# Minibinder variants against a bacterial probable 2-phosphosulfolactate phosphatase

Target sequence: MDIQILELLDGARRARGLTVVIDVFRAFSLEAWLFARGAASIFAVGAESEARRLKAEHPGAVLIGERGGAILPGFDFGNSPSQTRGADFRGKTVIHTTSAGTQGLAAASGAAEIVAGSLVNAAATARYIRSRDPERVSLVAMGLAGVSGTPEDRLCARCIAARLRGETLDMERELAAVRADPEGRKFFDPARQDVFPEDDFWMCVDADRFDFVIRAQRLGDGLFRMSALAC

Starting binder sequence: MSEPELYRDIYKYYALLPSRLKKRIRARGFDISRGEPEEQVRLIIRILEELIEDPSISPKDRGILRRYLEKFREAYRAFLAR

All structures and binding effects described here were predicted by computation, and none was measured.

## 1. K22R

The starting binder served as the first reference. K22R replaced its Lys22, in helix 2, which formed a salt bridge with target Asp206 and a hydrogen bond to the backbone of target Ala207. Predicted affinity worsened greatly. The variant could not be placed reliably on the target, which suggested that keeping the charge did not make up for arginine's larger end group.

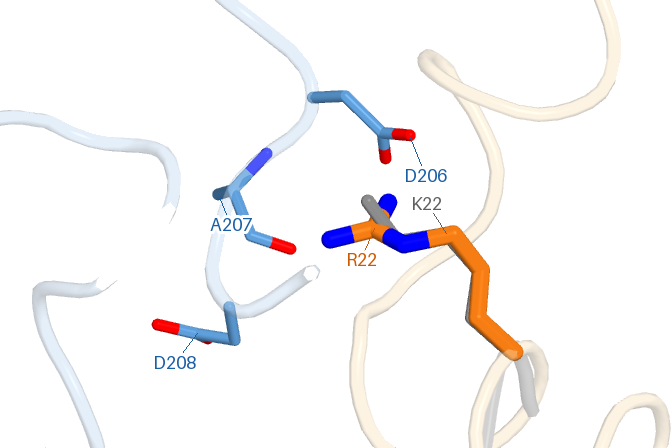
K22R overlaid on the reference pose, with the old side chain gray, the new one orange, and target Asp206, Ala207 and Asp208 blue. Each close-up shows one of several predicted models, with close polar atoms joined by dashes; the text follows the consensus of the predictions, so the two can differ.

## 2. S19N

Binder Ser19, in helix 2, lay against target Asp208 and hydrogen-bonded to it. In the prediction, the S19N variant looked like a far worse binder than the reference. No dependable binding arrangement emerged. Asparagine can also donate hydrogen bonds, but its amide may have been too large for a site that suited a short hydroxyl side chain.

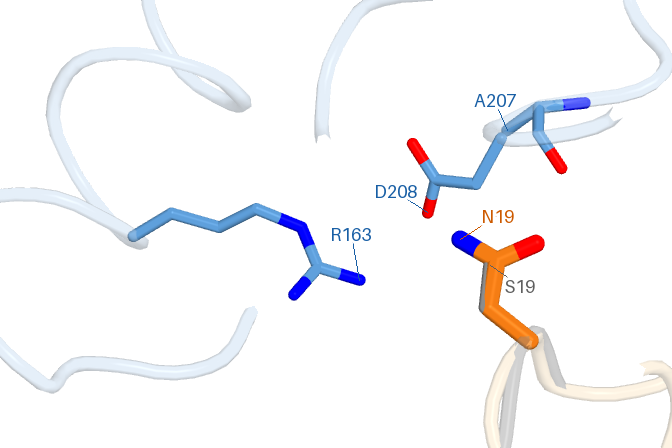
S19N overlaid on the reference pose beside target Arg163, Ala207 and Asp208.

## 3. K12Y

K12Y replaced a helix 1 lysine that rested on target Trp202, close to the like charge of target Arg179. Compared with the reference, its predicted binding was judged far worse. The binder's position became uncertain. Any relief of repulsion was perhaps outweighed by exchanging a flexible chain for a rigid ring.

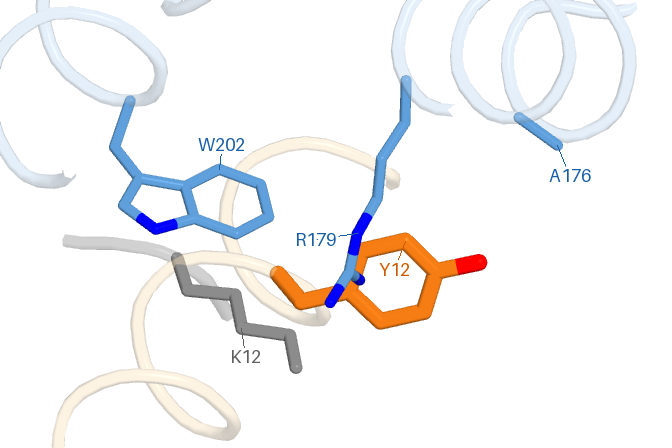
K12Y with target Ala176, Arg179 and Trp202.

## 4. D31E

Asp31, in a binder loop, formed a salt bridge with target Arg209. After D31E, the computed affinity was much lower. There was no reliable complex to inspect, but the extra methylene group may have put the carboxylate out of position.

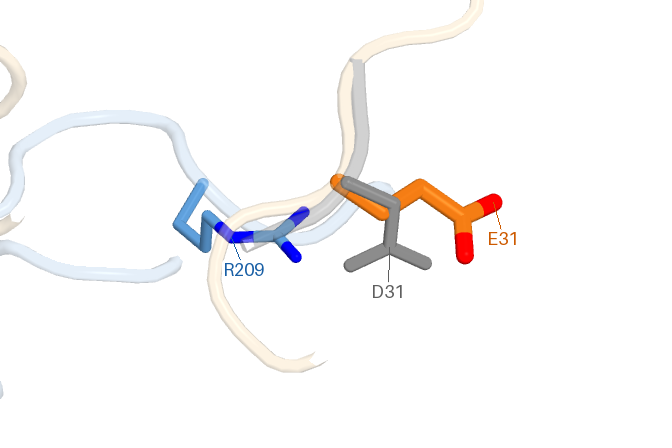
D31E overlaid on the reference pose near target Arg209.

## 5. R8T

Binder Arg8, in helix 1, lay against target Glu198 and formed a salt bridge with it. Introduced into the reference, R8T produced a large gain in predicted binding, and this design became the new reference.

Thr8 gave up the salt bridge but still touched Glu198, and it added a hydrogen bond to target Asp199. Elsewhere, binder Tyr11 lost contact with target Trp33. A short polar side chain apparently fitted this acidic patch better than a long one of complementary charge.

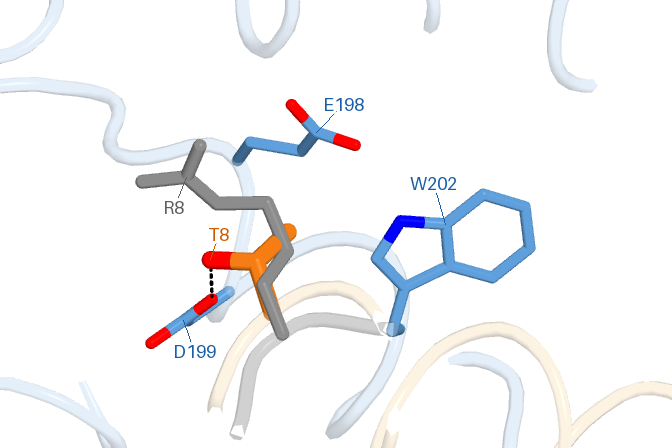
R8T with target Glu198, Asp199 and Trp202.

## 6. S33Q

S33Q replaced a binder loop serine that only grazed target Trp33 and Arg209. Predicted affinity was roughly maintained, and the reference was kept. Gln33 reached the tryptophan and hydrogen-bonded to target Arg37, although these contacts may only have repaid the cost of ordering a flexible side chain.

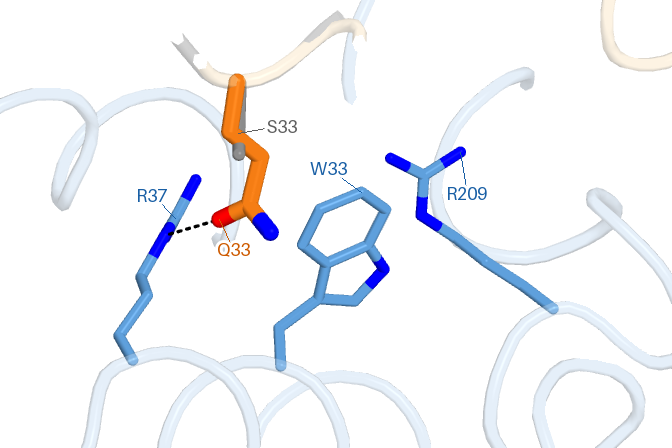
S33Q with target Trp33, Arg37 and Arg209.

## 7. A15K

Binder Ala15, in helix 1, sat against target Asp206. The modelled A15K variant looked like a much worse binder than the reference. It had no well-defined position on the target. Lysine could in principle pair with the aspartate, but there was probably too little room for it.

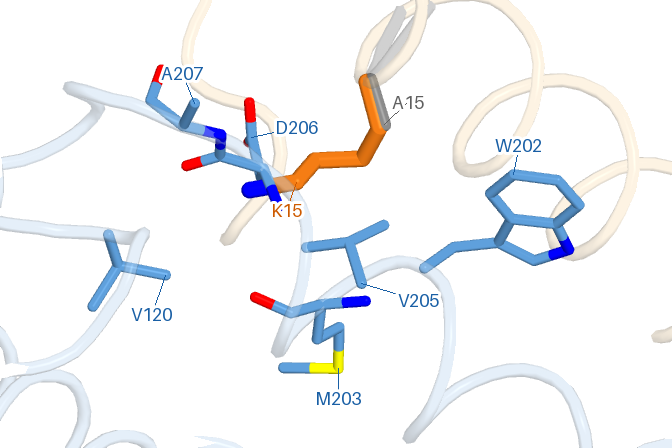
A15K overlaid on the reference pose among target Val120, Trp202, Met203, Val205, Asp206 and Ala207.

## 8. Y7R and I32T

Y7R replaced a helix 1 tyrosine that leaned on target Arg85, while I32T replaced a loop isoleucine in marginal contact with target Arg209. Set against the reference, the design was predicted to bind better, and both replacements were carried forward.

Arg7 still lay against Arg85 despite their like charges, and Thr32 only brushed target Trp33 and Arg209. These contacts did not explain the gain, and neither replacement could be credited alone.

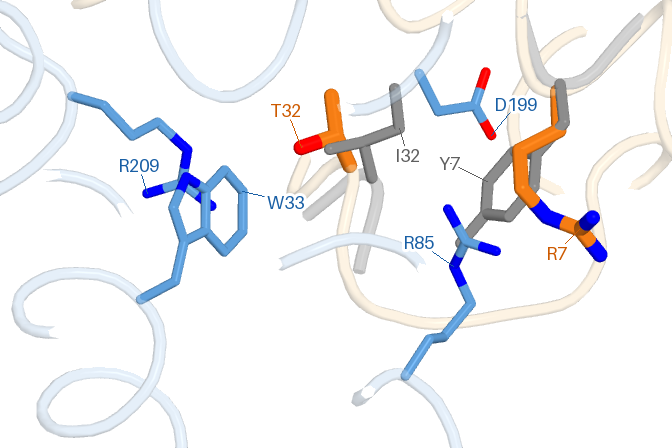
Y7R and I32T with target Trp33, Arg85, Asp199 and Arg209.

## 9. L16F

Binder Leu16, in helix 1, made a nonpolar contact with target Trp202. After L16F, the predicted affinity was far lower. Phe16 kept that contact and also reached target Glu172, so touching more of the target did not ensure a gain. The ring may have fitted less well than leucine or shielded the carboxylate from water.

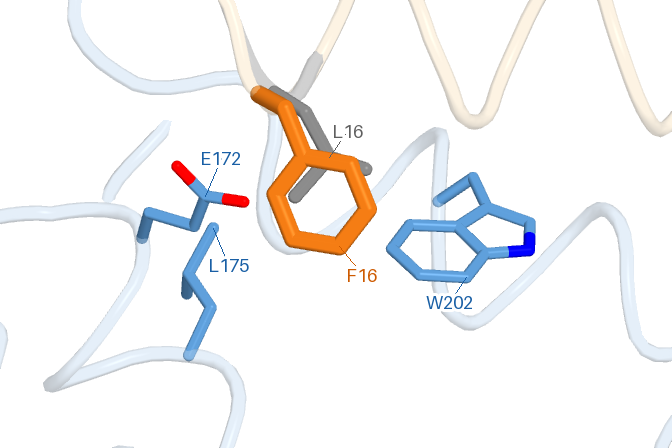
L16F with target Glu172, Leu175 and Trp202.

## 10. K22R

K22R was tried again in the current reference, where binder Lys22 still engaged target Asp206 and the Ala207 backbone. The replacement produced a large loss in predicted binding.

Arg22 kept both interactions, but the binder shifted. Its Arg7 moved away from the charge of target Arg85 to pair with target Asp199, and its Leu16 reached target Glu172. Binder Thr8 exchanged its packing against target Glu198 for a hydrogen bond and lost its bond to Asp199. Accommodating arginine seemed to disturb the fit well beyond position 22.

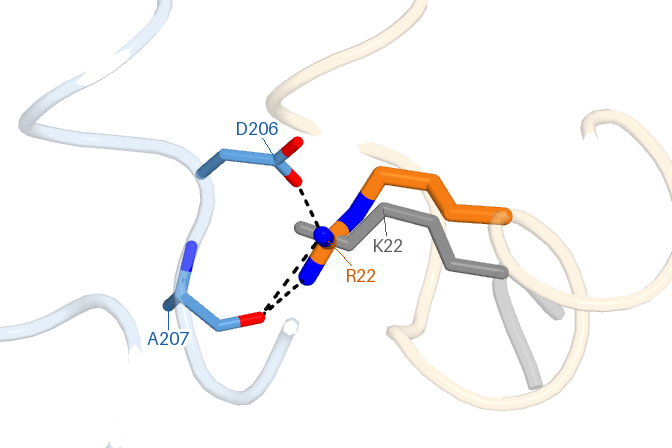
K22R with target Asp206 and Ala207.

## 11. S33D

S33D replaced the binder serine that lay at the fringe of target Trp33 and Arg209. Predicted affinity improved, and the design became the reference. Asp33 settled against the tryptophan and formed a salt bridge with target Arg37. Because neutral glutamine had reached the same residues without benefit in an earlier reference, the negative charge was the likely advantage.

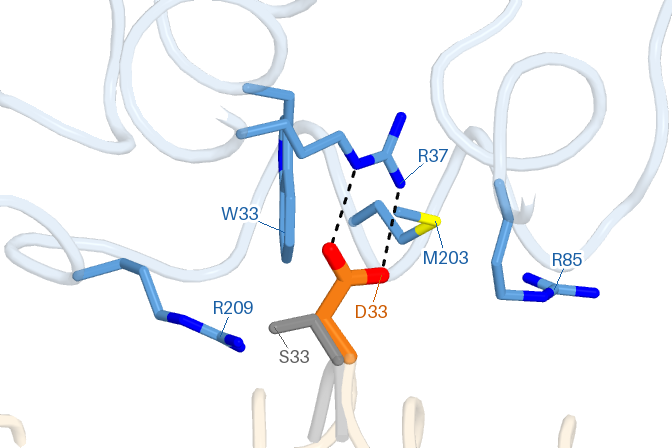
S33D with target Trp33, Arg37, Arg85, Met203 and Arg209.

## 12. K22A

K22A shortened the binder lysine that bonded to target Asp206 and the Ala207 backbone. In the prediction, the variant looked neither better nor worse than the reference, which was retained.

Ala22 made no lasting contact with the target. Binder Tyr14 gained contact with target Arg209, and binder Arg26 came near that residue's like charge. The lysine's bonds thus appeared dispensable, so the losses with arginine more likely reflected a poor fit than a need for lysine.

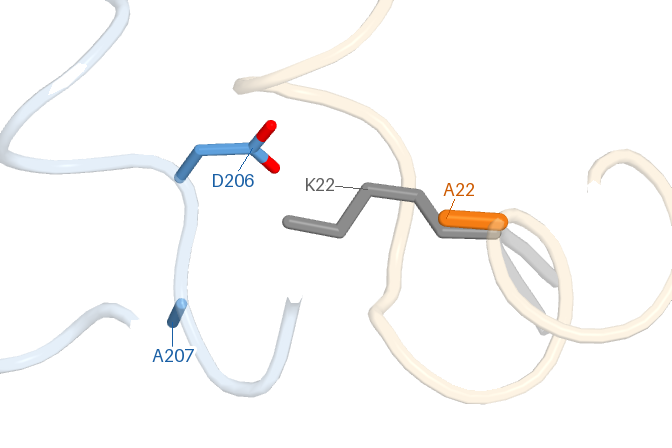
K22A with target Asp206 and Ala207.

## 13. T32S

In the current reference, binder Thr32 hydrogen-bonded to target Arg209. The T32S variant was judged about equivalent in computed binding and was not adopted. Ser32 kept the hydrogen bond, although binder Arg7 lost its packing against target Arg85, as did binder Tyr11 against target Trp202. The threonine methyl group seemed to matter little.

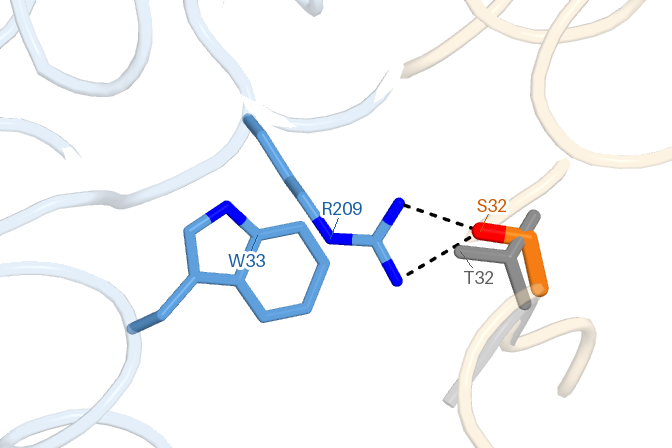
T32S with target Trp33 and Arg209.

## 14. A15G and K22L

Binder Ala15 now rested on target Trp202 and Asp206, while binder Lys22 held its bonds to target Asp206 and Ala207. After A15G and K22L together, the expected affinity was much lower.

Gly15 scarcely reached target Leu175, and Leu22 only skimmed Asp206. Glycine removes a packing methyl group and tends to destabilize helices, which made it a plausible cause, especially as K22A had been tolerated. A poor fit of leucine could not be excluded, however.

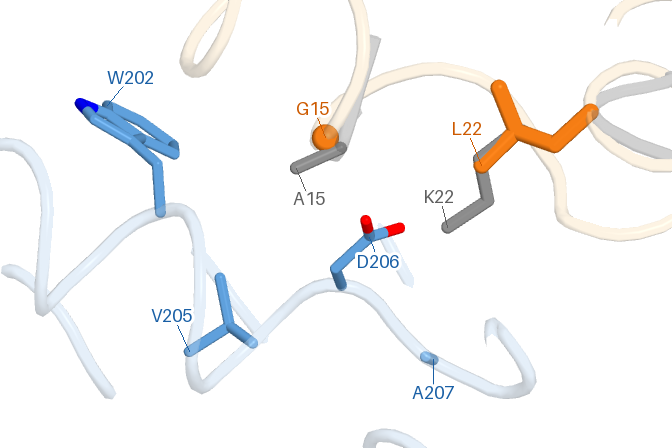
A15G and K22L with target Trp202, Val205, Asp206 and Ala207.

## 15. R7S and K12L

Binder Arg7 lay against target Arg85, and binder Lys12 rested on target Trp202 near target Arg179, so each faced a like charge. Introduced into the reference, R7S and K12L produced a large loss in predicted binding.

Ser7 had no persistent target contact, while Leu12 stayed on Trp202. Binder Thr8 lost its contacts with target Glu198 and Asp199, and binder Tyr11 left target Met203. New contacts joined binder Leu16 to target Glu172 and binder Asp33 to target Arg85. Disruption along helix 1 may have outweighed the reduced repulsion, but the two replacements' effects could not be separated.

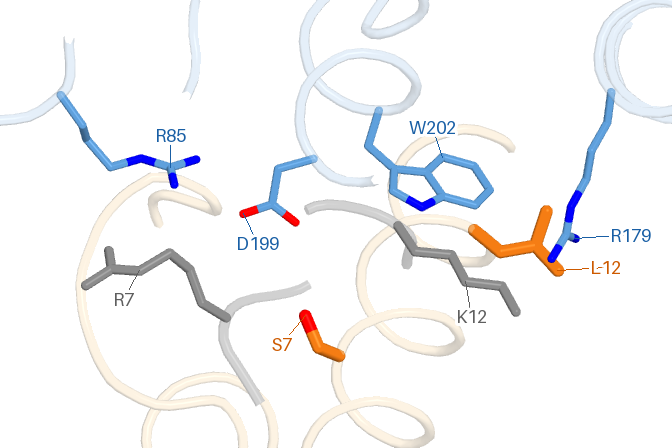
R7S and K12L with target Arg85, Arg179, Asp199 and Trp202.

## What the predictions favored

Design 11 ranked best overall. It carried Y7R, R8T, I32T and S33D, had a confidently modelled interface, and was predicted to bind far better than the starting binder.

Final binder sequence: MSEPELRTDIYKYYALLPSRLKKRIRARGFDTDRGEPEEQVRLIIRILEELIEDPSISPKDRGILRRYLEKFREAYRAFLAR

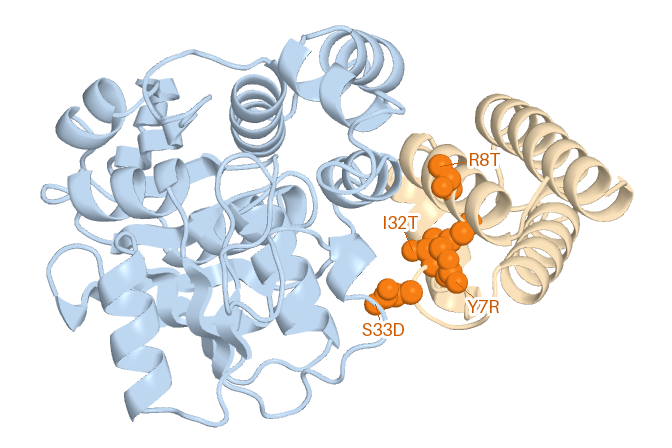
The final complex, with the target pale blue, the binder pale orange, and side chains that differ from the start shown as orange spheres.

Binder helix 1 carried much of the interface. The predictions favored a short hydroxyl-bearing residue, threonine, at position 8 beside target Glu198 and Asp199. Binder Tyr11, Lys12, Ala15 and Leu16 gathered around target Trp202, with Tyr14 on target Asp206 and Arg7 on target Arg85. Among the residues tried, flexible lysine was preferred at position 12, small alanine at 15 and aliphatic leucine at 16.

In helix 2, the predictions favored a small serine at position 19 against target Asp208, while position 22 accepted lysine or alanine. In the loop, they favored aspartates at 31 and 33, paired with target Arg209 and Arg37 respectively, and either threonine or serine at 32.

The replacements to avoid were mostly enlargements at existing contacts: K12Y, A15K, L16F, S19N, K22R and D31E. The pairs A15G with K22L and R7S with K12L were also strongly disfavored. Charge pairing appeared useful in the loop, but along the helices the predictions seemed to depend more on side-chain size and fit.